Mutations in a minibinder modelled against uroporphyrin-III C-methyltransferase

The target was a protein annotated as uroporphyrin-III C-methyltransferase, and the sequence used may represent one domain. Its site was formed mainly by helices and loops bearing both hydrophobic and charged side chains. All structures and binding outcomes here were computed, and none came from an assay.

Target sequence: MSMITIKRVYSDPEDADGFRVLVDRIWPRGMSKENAKLDLWMKDVAPSNELRKWFSHDPDKWDEFKTRYLKELEDKKELITHLKSLEYTNKTLTLIYSARDEKHNNAVVLRELLNKTLGD

Starting binder, 94 residues: MKYKPKVFIYKKKKGELRLPLILNSKLKILKIKEPISKKVLKVLEKEAKKLIKEIKKEEKKEFGMGSVLPKRVKVDGEEYLVLVSMEKDEEEEE

Modelled complex:
């Protein structure tokens, strides 16, 4: 049985994280590549710069952010397919993000989408 | 920390992409779930070589890890997705 989790990049990496994918467009401030322990940085799956700047981590914009990000992801089906493949082949896929708000960020939306996506 | 291109070849069947084949940056097979004919594999490997060159150029520009380059390829009436991903290298290659 495979699973998709999310974890903040500043939390300690664990072997249980499995395959670790950074899903932000911008590299996390103050984080070295050695300490991040990422297997992949998939910046092109992240929200566009325009959407990220408009959202600005404002919880009042969360519902609209989700709608707009999901619409952007409709054009990224190959990347979504690859994420599902990584989940199944590695048994655990952890979406890594930098935002301080653990409930209102791009990784939350992406995990919800991936959990609704049929994989093989 | 080393990151190297890894190749994923998906075959489209009835609207679904299935993962039959994973290759390393030198096009050595790492995992295979279904056979692919030598003819088809040669075509897909040519496309993979182009994507490997492209992803290495993108890596140099950004001085970083992390790029994923997909390309849909049709061979003998069947559709494939060739995808090259710059991933952490978990094995040394000889």
């Amino acid at each position: 049985m495979s699973m998709i989790t999310i974890k903040r990049v500043y939390s300690d990496p664990e072997d249980a994280d499995g395959f670790r994918v950074l899903v932000d467009r911008i590299w996390p401030r103050g984080m070295s590549k050695e300490n991040a322990k990422l297997d992949l940085w998939m910046k092109d799956v992240a929200p566009s710069n325009e959407l990220r700047k408009w959202f600005s981590h404002d919880p009042d914009k969360w519902d609209e952010f989700k709608t707009r990000y999901l619409k952007e992801l409709e054009d990224k089906k190959e990347l979504i397919t690859h994420l599902k493949s990584l989940e199944y082949t590695n048994k655990t896929l952890t979406l890594i993000y930098s935002a301080r708000d653990e409930k209102h960020n791009n990784a939350v939306v992406l995990r919800e989408l991936l959990n609704k996506t049929l994989g093989d | 920390m080393k990151y190297k291109p890894k190749v994923f070849i998906y075959k489209k069947k009835k609207g679904e992409l299935r993962l039959p084949l994973i290759l390393n940056s030198k096009l050595k097979i790492l995992k295979i779930k279904e056979p692919i004919s030598k003819k088809v594999l040669k075509v897909l490997e040519k496309e993979a070589k182009k994507l490997i060159k492209e992803i290495k150029k993108e890596e140099k520009k950004e001085f970083g890890m992390g790029s994923v380059l997909p390309k849909r390829v049709k061979v003998d009436g069947e559709e494939y997705l060739v995808l090259v991903s710059m991933e952490k290298d978990e094995e040394e290659e000889e």

Each variant was made from, and compared with, the best design so far, called the reference. Mutations always refer to the binder.

According to the model, E34R likely had no effect on binding. Neither side chain at this loop position made steady contact with the target, and the starting design remained the reference.

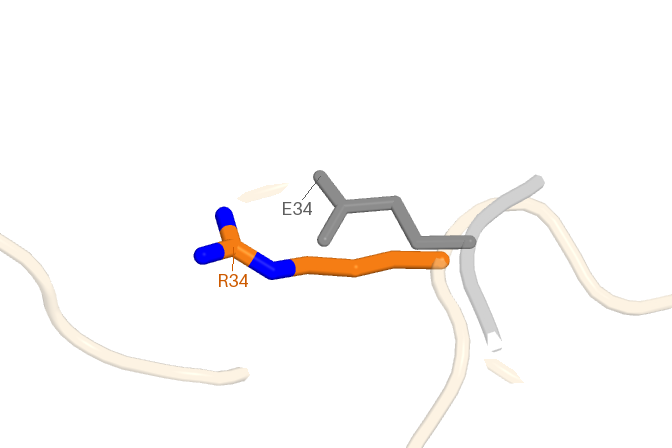
Close-up of E34R, with the old side chain gray and the new one orange; target residues, blue in other close-ups, are too distant to be drawn. Throughout, dashed lines are the polar contacts of just the one model drawn; the text counts only contacts that most of the models share.

As a result of L19A/L83I/K88E, much predicted affinity was lost. Binder K88, on the fifth strand, had rested against target D39 and shared a backbone hydrogen bond with it. Glutamate lost both contacts and brought like charges together, a plausible cause of the decline. Binder I83 still met target H82, but binder E87 lost its hydrogen bond to that histidine, and A19 made no steady contact.

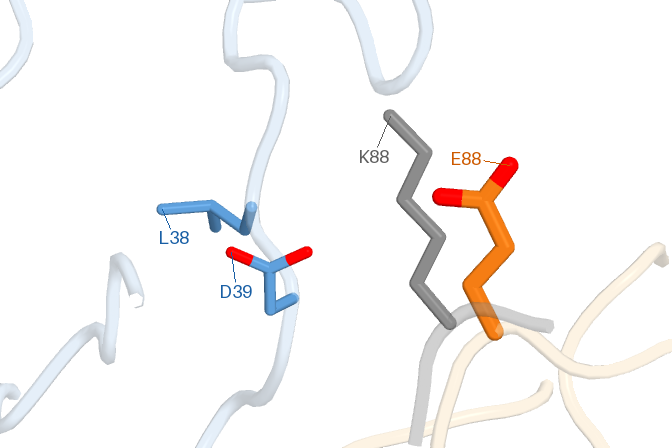
K88E beside target L38 and D39.

Relative to the reference, V68P/R72L/E87A was predicted to be a far poorer binder, and it could not be placed reliably on the target. Binder V68 had sat among target L40, M42 and L79, R72 had formed a salt bridge with target E78, and E87 had engaged target F19 and H82. Proline lacks a backbone NH and may also have distorted the fourth strand.

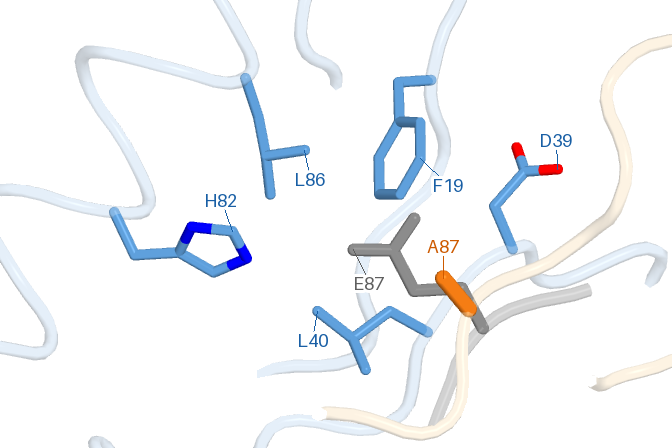
E87A overlaid on the reference pose, with target F19, D39, L40, H82 and L86.

With Y3V/E62F/S85L, engagement was expected to be severely impaired. The mutations removed the tyrosine that hydrogen-bonded to the backbone of target L38 and the glutamate that paired with target K43, and added bulk near target L40 and H82. No dependable binding geometry emerged, so the new contacts were unknown.

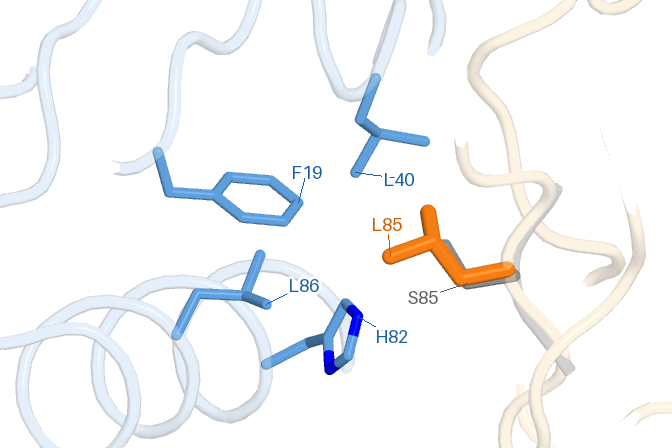
Binder S85L overlaid on the reference pose, with target F19, L40, H82 and L86.

The R18K/F63L/M65V/L81Q variant was dropped, with far weaker predicted binding. Binder M65 had extended from a loop to target W27, K33, L38 and W41, whereas the shorter valine reached only W27 and K33. That loss may have outweighed a new contact between binder L63 and target W27 and a new backbone hydrogen bond between binder G66 and target W41.

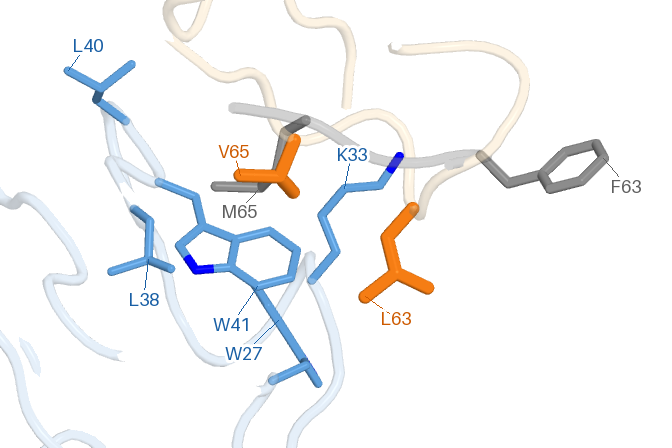
M65V and F63L with target W27, K33, L38, L40 and W41.

The model indicated that L17Y/S67T/R72K/K88E likely diminished binding. Binder Y17 still lay against target T81, and K72 kept the salt bridge to target E78 but not the packing. This time binder E88 retained the backbone hydrogen bond to target D39. The acidic side chains were again close, suggesting repulsion, although K88E was not tested alone.

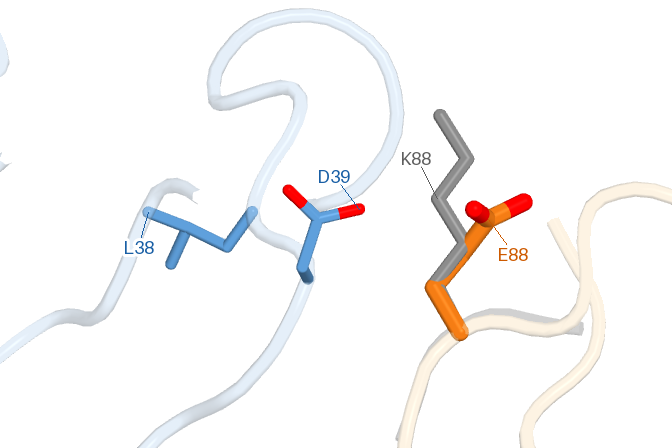
K88E with target L38 and D39.

Through K88R alone, predicted affinity was gained, and this variant became the reference. Arginine kept both the backbone hydrogen bond and the packing with target D39, while binder S85 settled against target H82. The broad guanidinium group may have suited this acidic spot better than lysine, though no new salt bridge appeared.

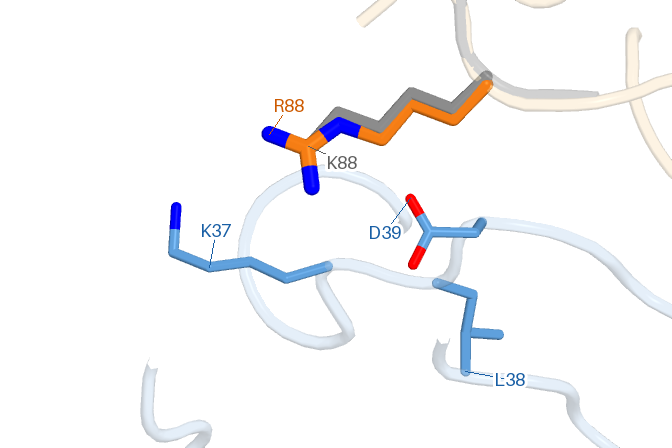
K88R with target K37, L38 and D39.

Compared with the new reference, L19T/M65F/S85L was a far poorer binder in the model. Binder F65 and L85 each added contact with target L40, while T19 made no steady contact. Binder V68, however, lost its hold on target L40, M42 and L79. The larger side chains may have crowded the valine away from this hydrophobic patch.

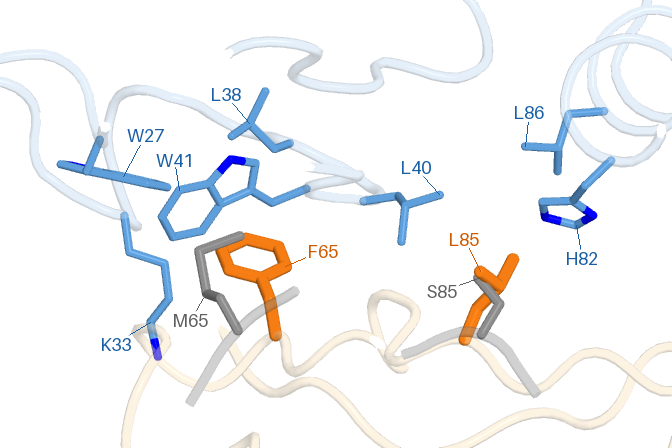
Binder M65F and S85L with target W27, K33, L38, L40, W41, H82 and L86.

When the binder took on F8Y/L17F/P70Y, its predicted engagement was enhanced, and all three mutations were carried forward. On the fourth strand, Y70 kept proline's contact with target E78, added a hydrogen bond to it and reached target L79. On the first strand, Y8 met target L86 as well as H82. These gains plausibly outweighed looser contact between binder F17 and target T81 and the loss of some other contacts with target E78 and H82.

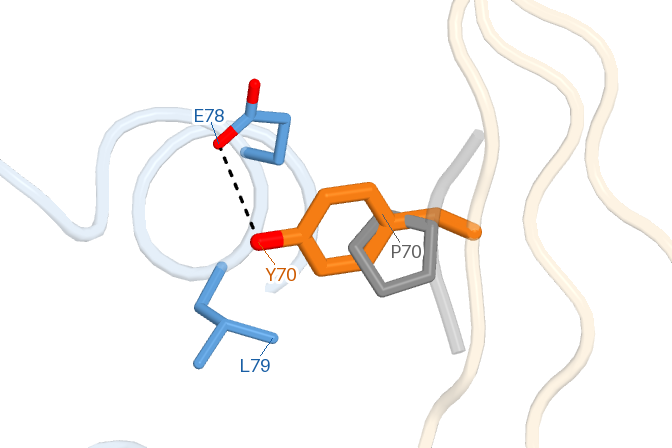
P70Y with target E78 and L79.

The Y8N/F63A/L83R/M86Y variant was discarded, as its computed binding was far worse. Its position on the target was uncertain. Binder Y8 and L83 had both leaned on target H82, and F63 on target W27, so polar or small replacements probably removed useful nonpolar surface.

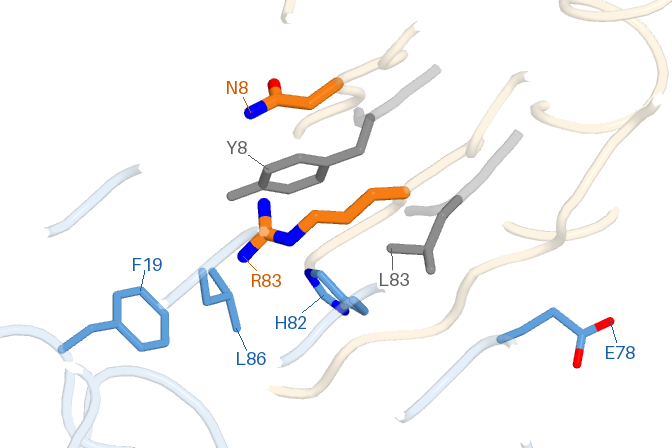
L83R and Y8N overlaid on the reference pose, with target F19, E78, H82 and L86.

By the model's account, E45K likely left binding unchanged, and it was not retained. This position in the binder's helix had no lasting target contact with either charge.

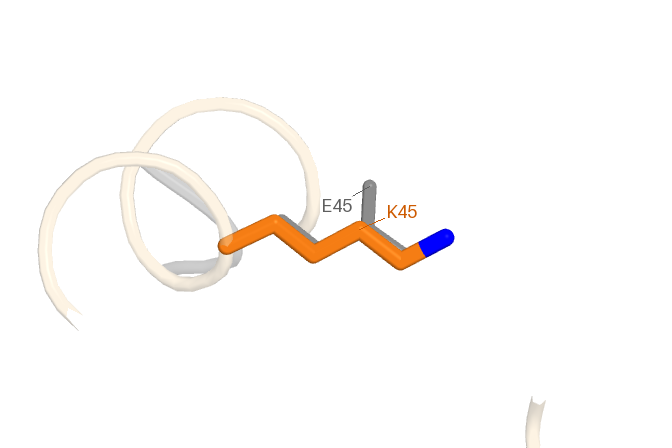
E45K, with no target residue near enough to be drawn.

With S67V, predicted affinity was neither gained nor lost, and the reference stood. The loop serine had only grazed target L40 and W41, and valine grazed W41 alone. Neighbouring binder V68 lost contact with target L40 at no evident cost.

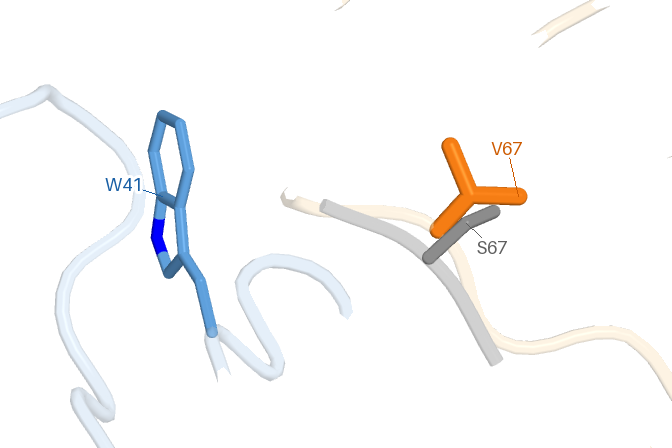
S67V beside target W41.

Relative to the reference, R72E gave an equivalent binder in the model and was not adopted. A salt bridge with target E78 became a pairing of like charges, so the contacts did not explain the tolerance. The bridge may have contributed little, as is common for ion pairs exposed to water.

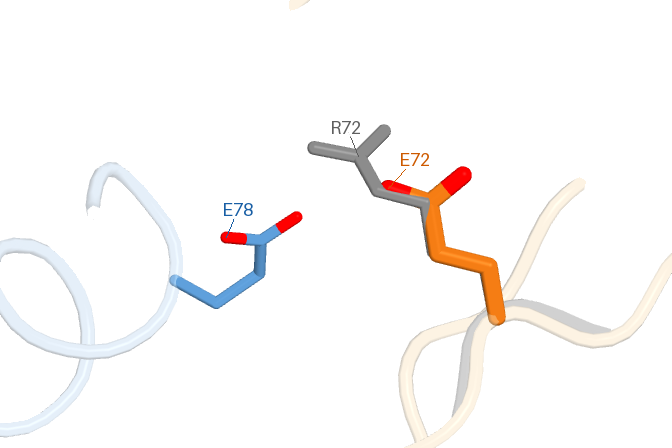
R72E beside target E78.

Once the binder carried Y10Q, its engagement was predicted to be impaired. The first-strand tyrosine had lain against target T81 and S85 and hydrogen-bonded to target H82 and S85. Glutamine kept only the bond to S85, suggesting that a flexible polar group could not replace the ring's coverage of this helix.

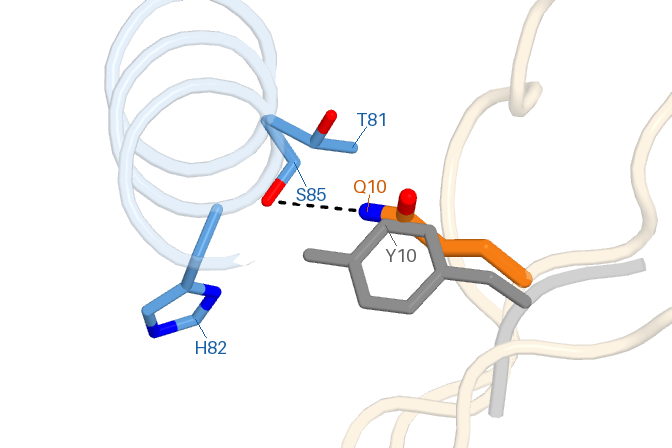
Y10Q with target T81, H82 and S85.

The Y3F/E34R/E59A/F63G variant was kept as the new reference, with better predicted binding. Binder F3 lay against target D39, giving up tyrosine's contacts with target K33 and L38. Binder G63 lost the contact with target W27, and the backbone hydrogen bond to target K33 passed to binder E62. Binder S85 replaced Y10 as a hydrogen-bond partner of target H82. Glycine may have let the loop resettle, while R34 and A59 made no steady target contact, but no single mutation could be credited.

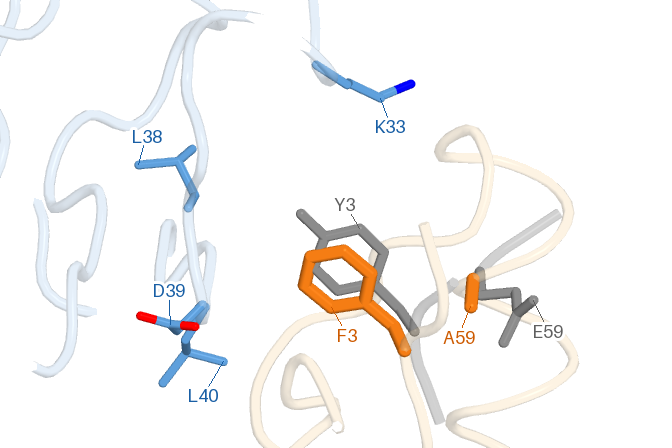
Y3F and E59A, with target K33, L38, D39 and L40.

The model suggested that M1K/L19H/K33H/L83Q greatly diminished binding. Both new histidines reached target Y88, and hydrogen bonds formed from binder H33 to target T89 and from Q83 to target H82. However, binder position 19 released target D120, E62 lost its bond to target K33, V68 left target L40, and Y70 left target L79. The added contacts apparently did not make up for these losses.

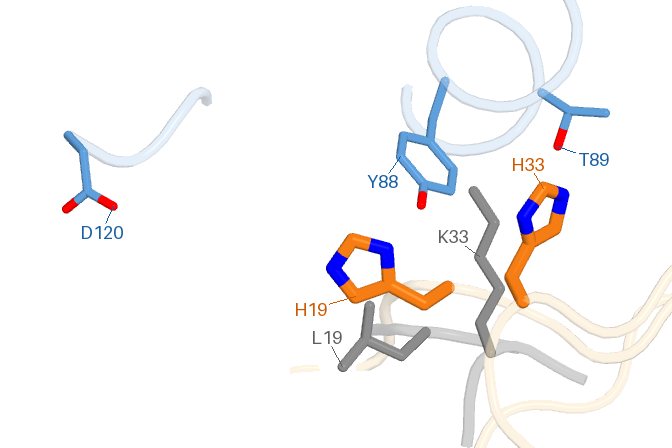
Binder K33H and L19H with target Y88, T89 and D120.

Following M1F/Y10T/V68L/R88Y, predicted affinity fell sharply. Binder T10 no longer held the target helix, and L68, although larger than valine, retained target M42 and L79 but lost L40 and H82. Binder Y88 kept only the backbone bond to target D39. The loss at position 10 echoed Y10Q, but the other mutations may have contributed.

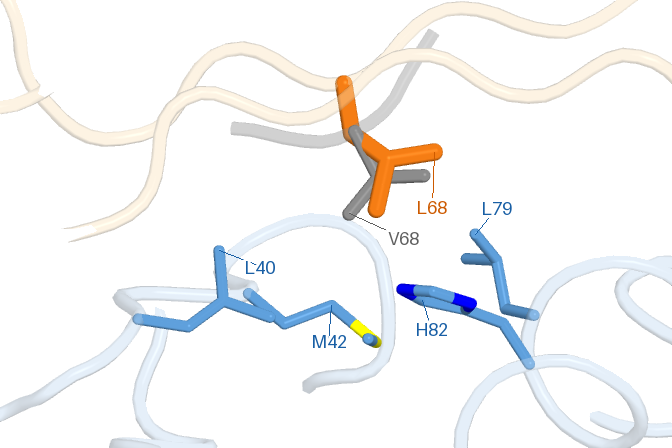
V68L with target L40, M42, L79 and H82.

Against the reference, K56E was computed to be an equivalent binder and was not carried forward. Neither residue at this helix position steadily touched the target, and a lost contact between binder M65 and target L38 had no apparent cost.

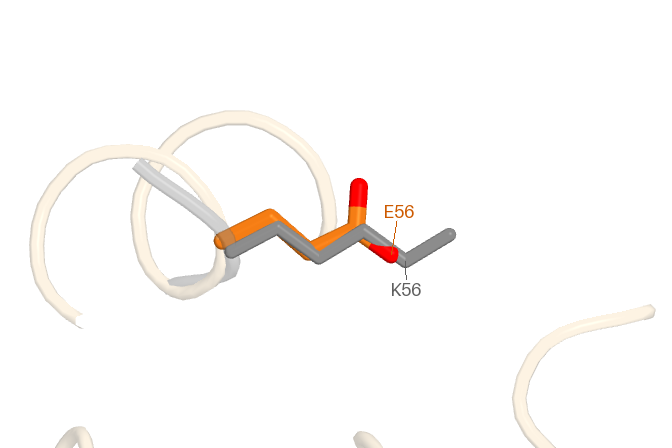
K56E, with no target residue close enough to be shown.

With M65A/L83Y/E90Q, engagement was expected to be strongly impaired. Binder Y83 added contact with target L79, and Q90 replaced a like-charge pairing with a hydrogen bond to target D39. Alanine, however, gave up methionine's packing against target W27, K33 and L38, while binder F3 lost target D39 and binder V68 lost target H82. Truncation at position 65 and crowding by the tyrosine were both possible causes.

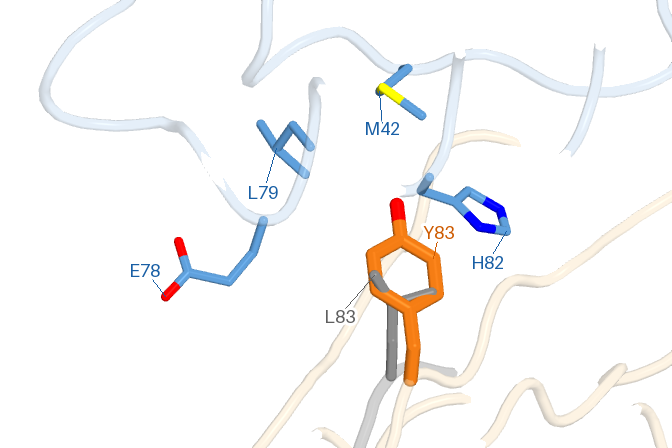
L83Y with target M42, E78, L79 and H82.

The best design overall carried Y3F/F8Y/L17F/E34R/E59A/F63G/P70Y/K88R. It was predicted to bind far better than the start, with a confidently modelled interface.

Final binder: MKFKPKVYIYKKKKGEFRLPLILNSKLKILKIKRPISKKVLKVLEKEAKKLIKEIKKEAKKEGGMGSVLYKRVKVDGEEYLVLVSMERDEEEEE

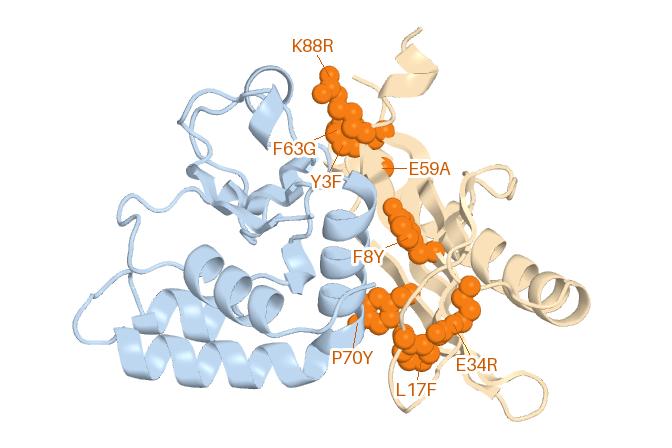
The final complex, with the target pale blue, the binder pale orange and the side chains that differ from the start as orange spheres.

The predictions favored a binder that covered the target helix from E78 to L86 with aromatic and aliphatic side chains. Binder Y10 lay at target T81 and S85, Y8 and L83 at target H82, and Y70 at target E78 and L79. They also favored a compact valine at binder position 68 against target L40, M42 and L79, a flexible methionine at 65 beside target W27, a small serine at 85 beside target H82, and arginine at 88 with its backbone bonded to target D39. Binder F3 and G63 belonged to a favorable combination. Of these preferences, only Y10 and R88 were isolated by single mutations.

The predictions disfavored variants with glutamate at binder position 88, shorter or bulkier residues at 65, leucine at 85, or replacements for Y10 or V68. New contacts did not rescue variants that also lost much of the established hydrophobic packing. Single charge reversals away from the interface, or at binder position 72, made little predicted difference.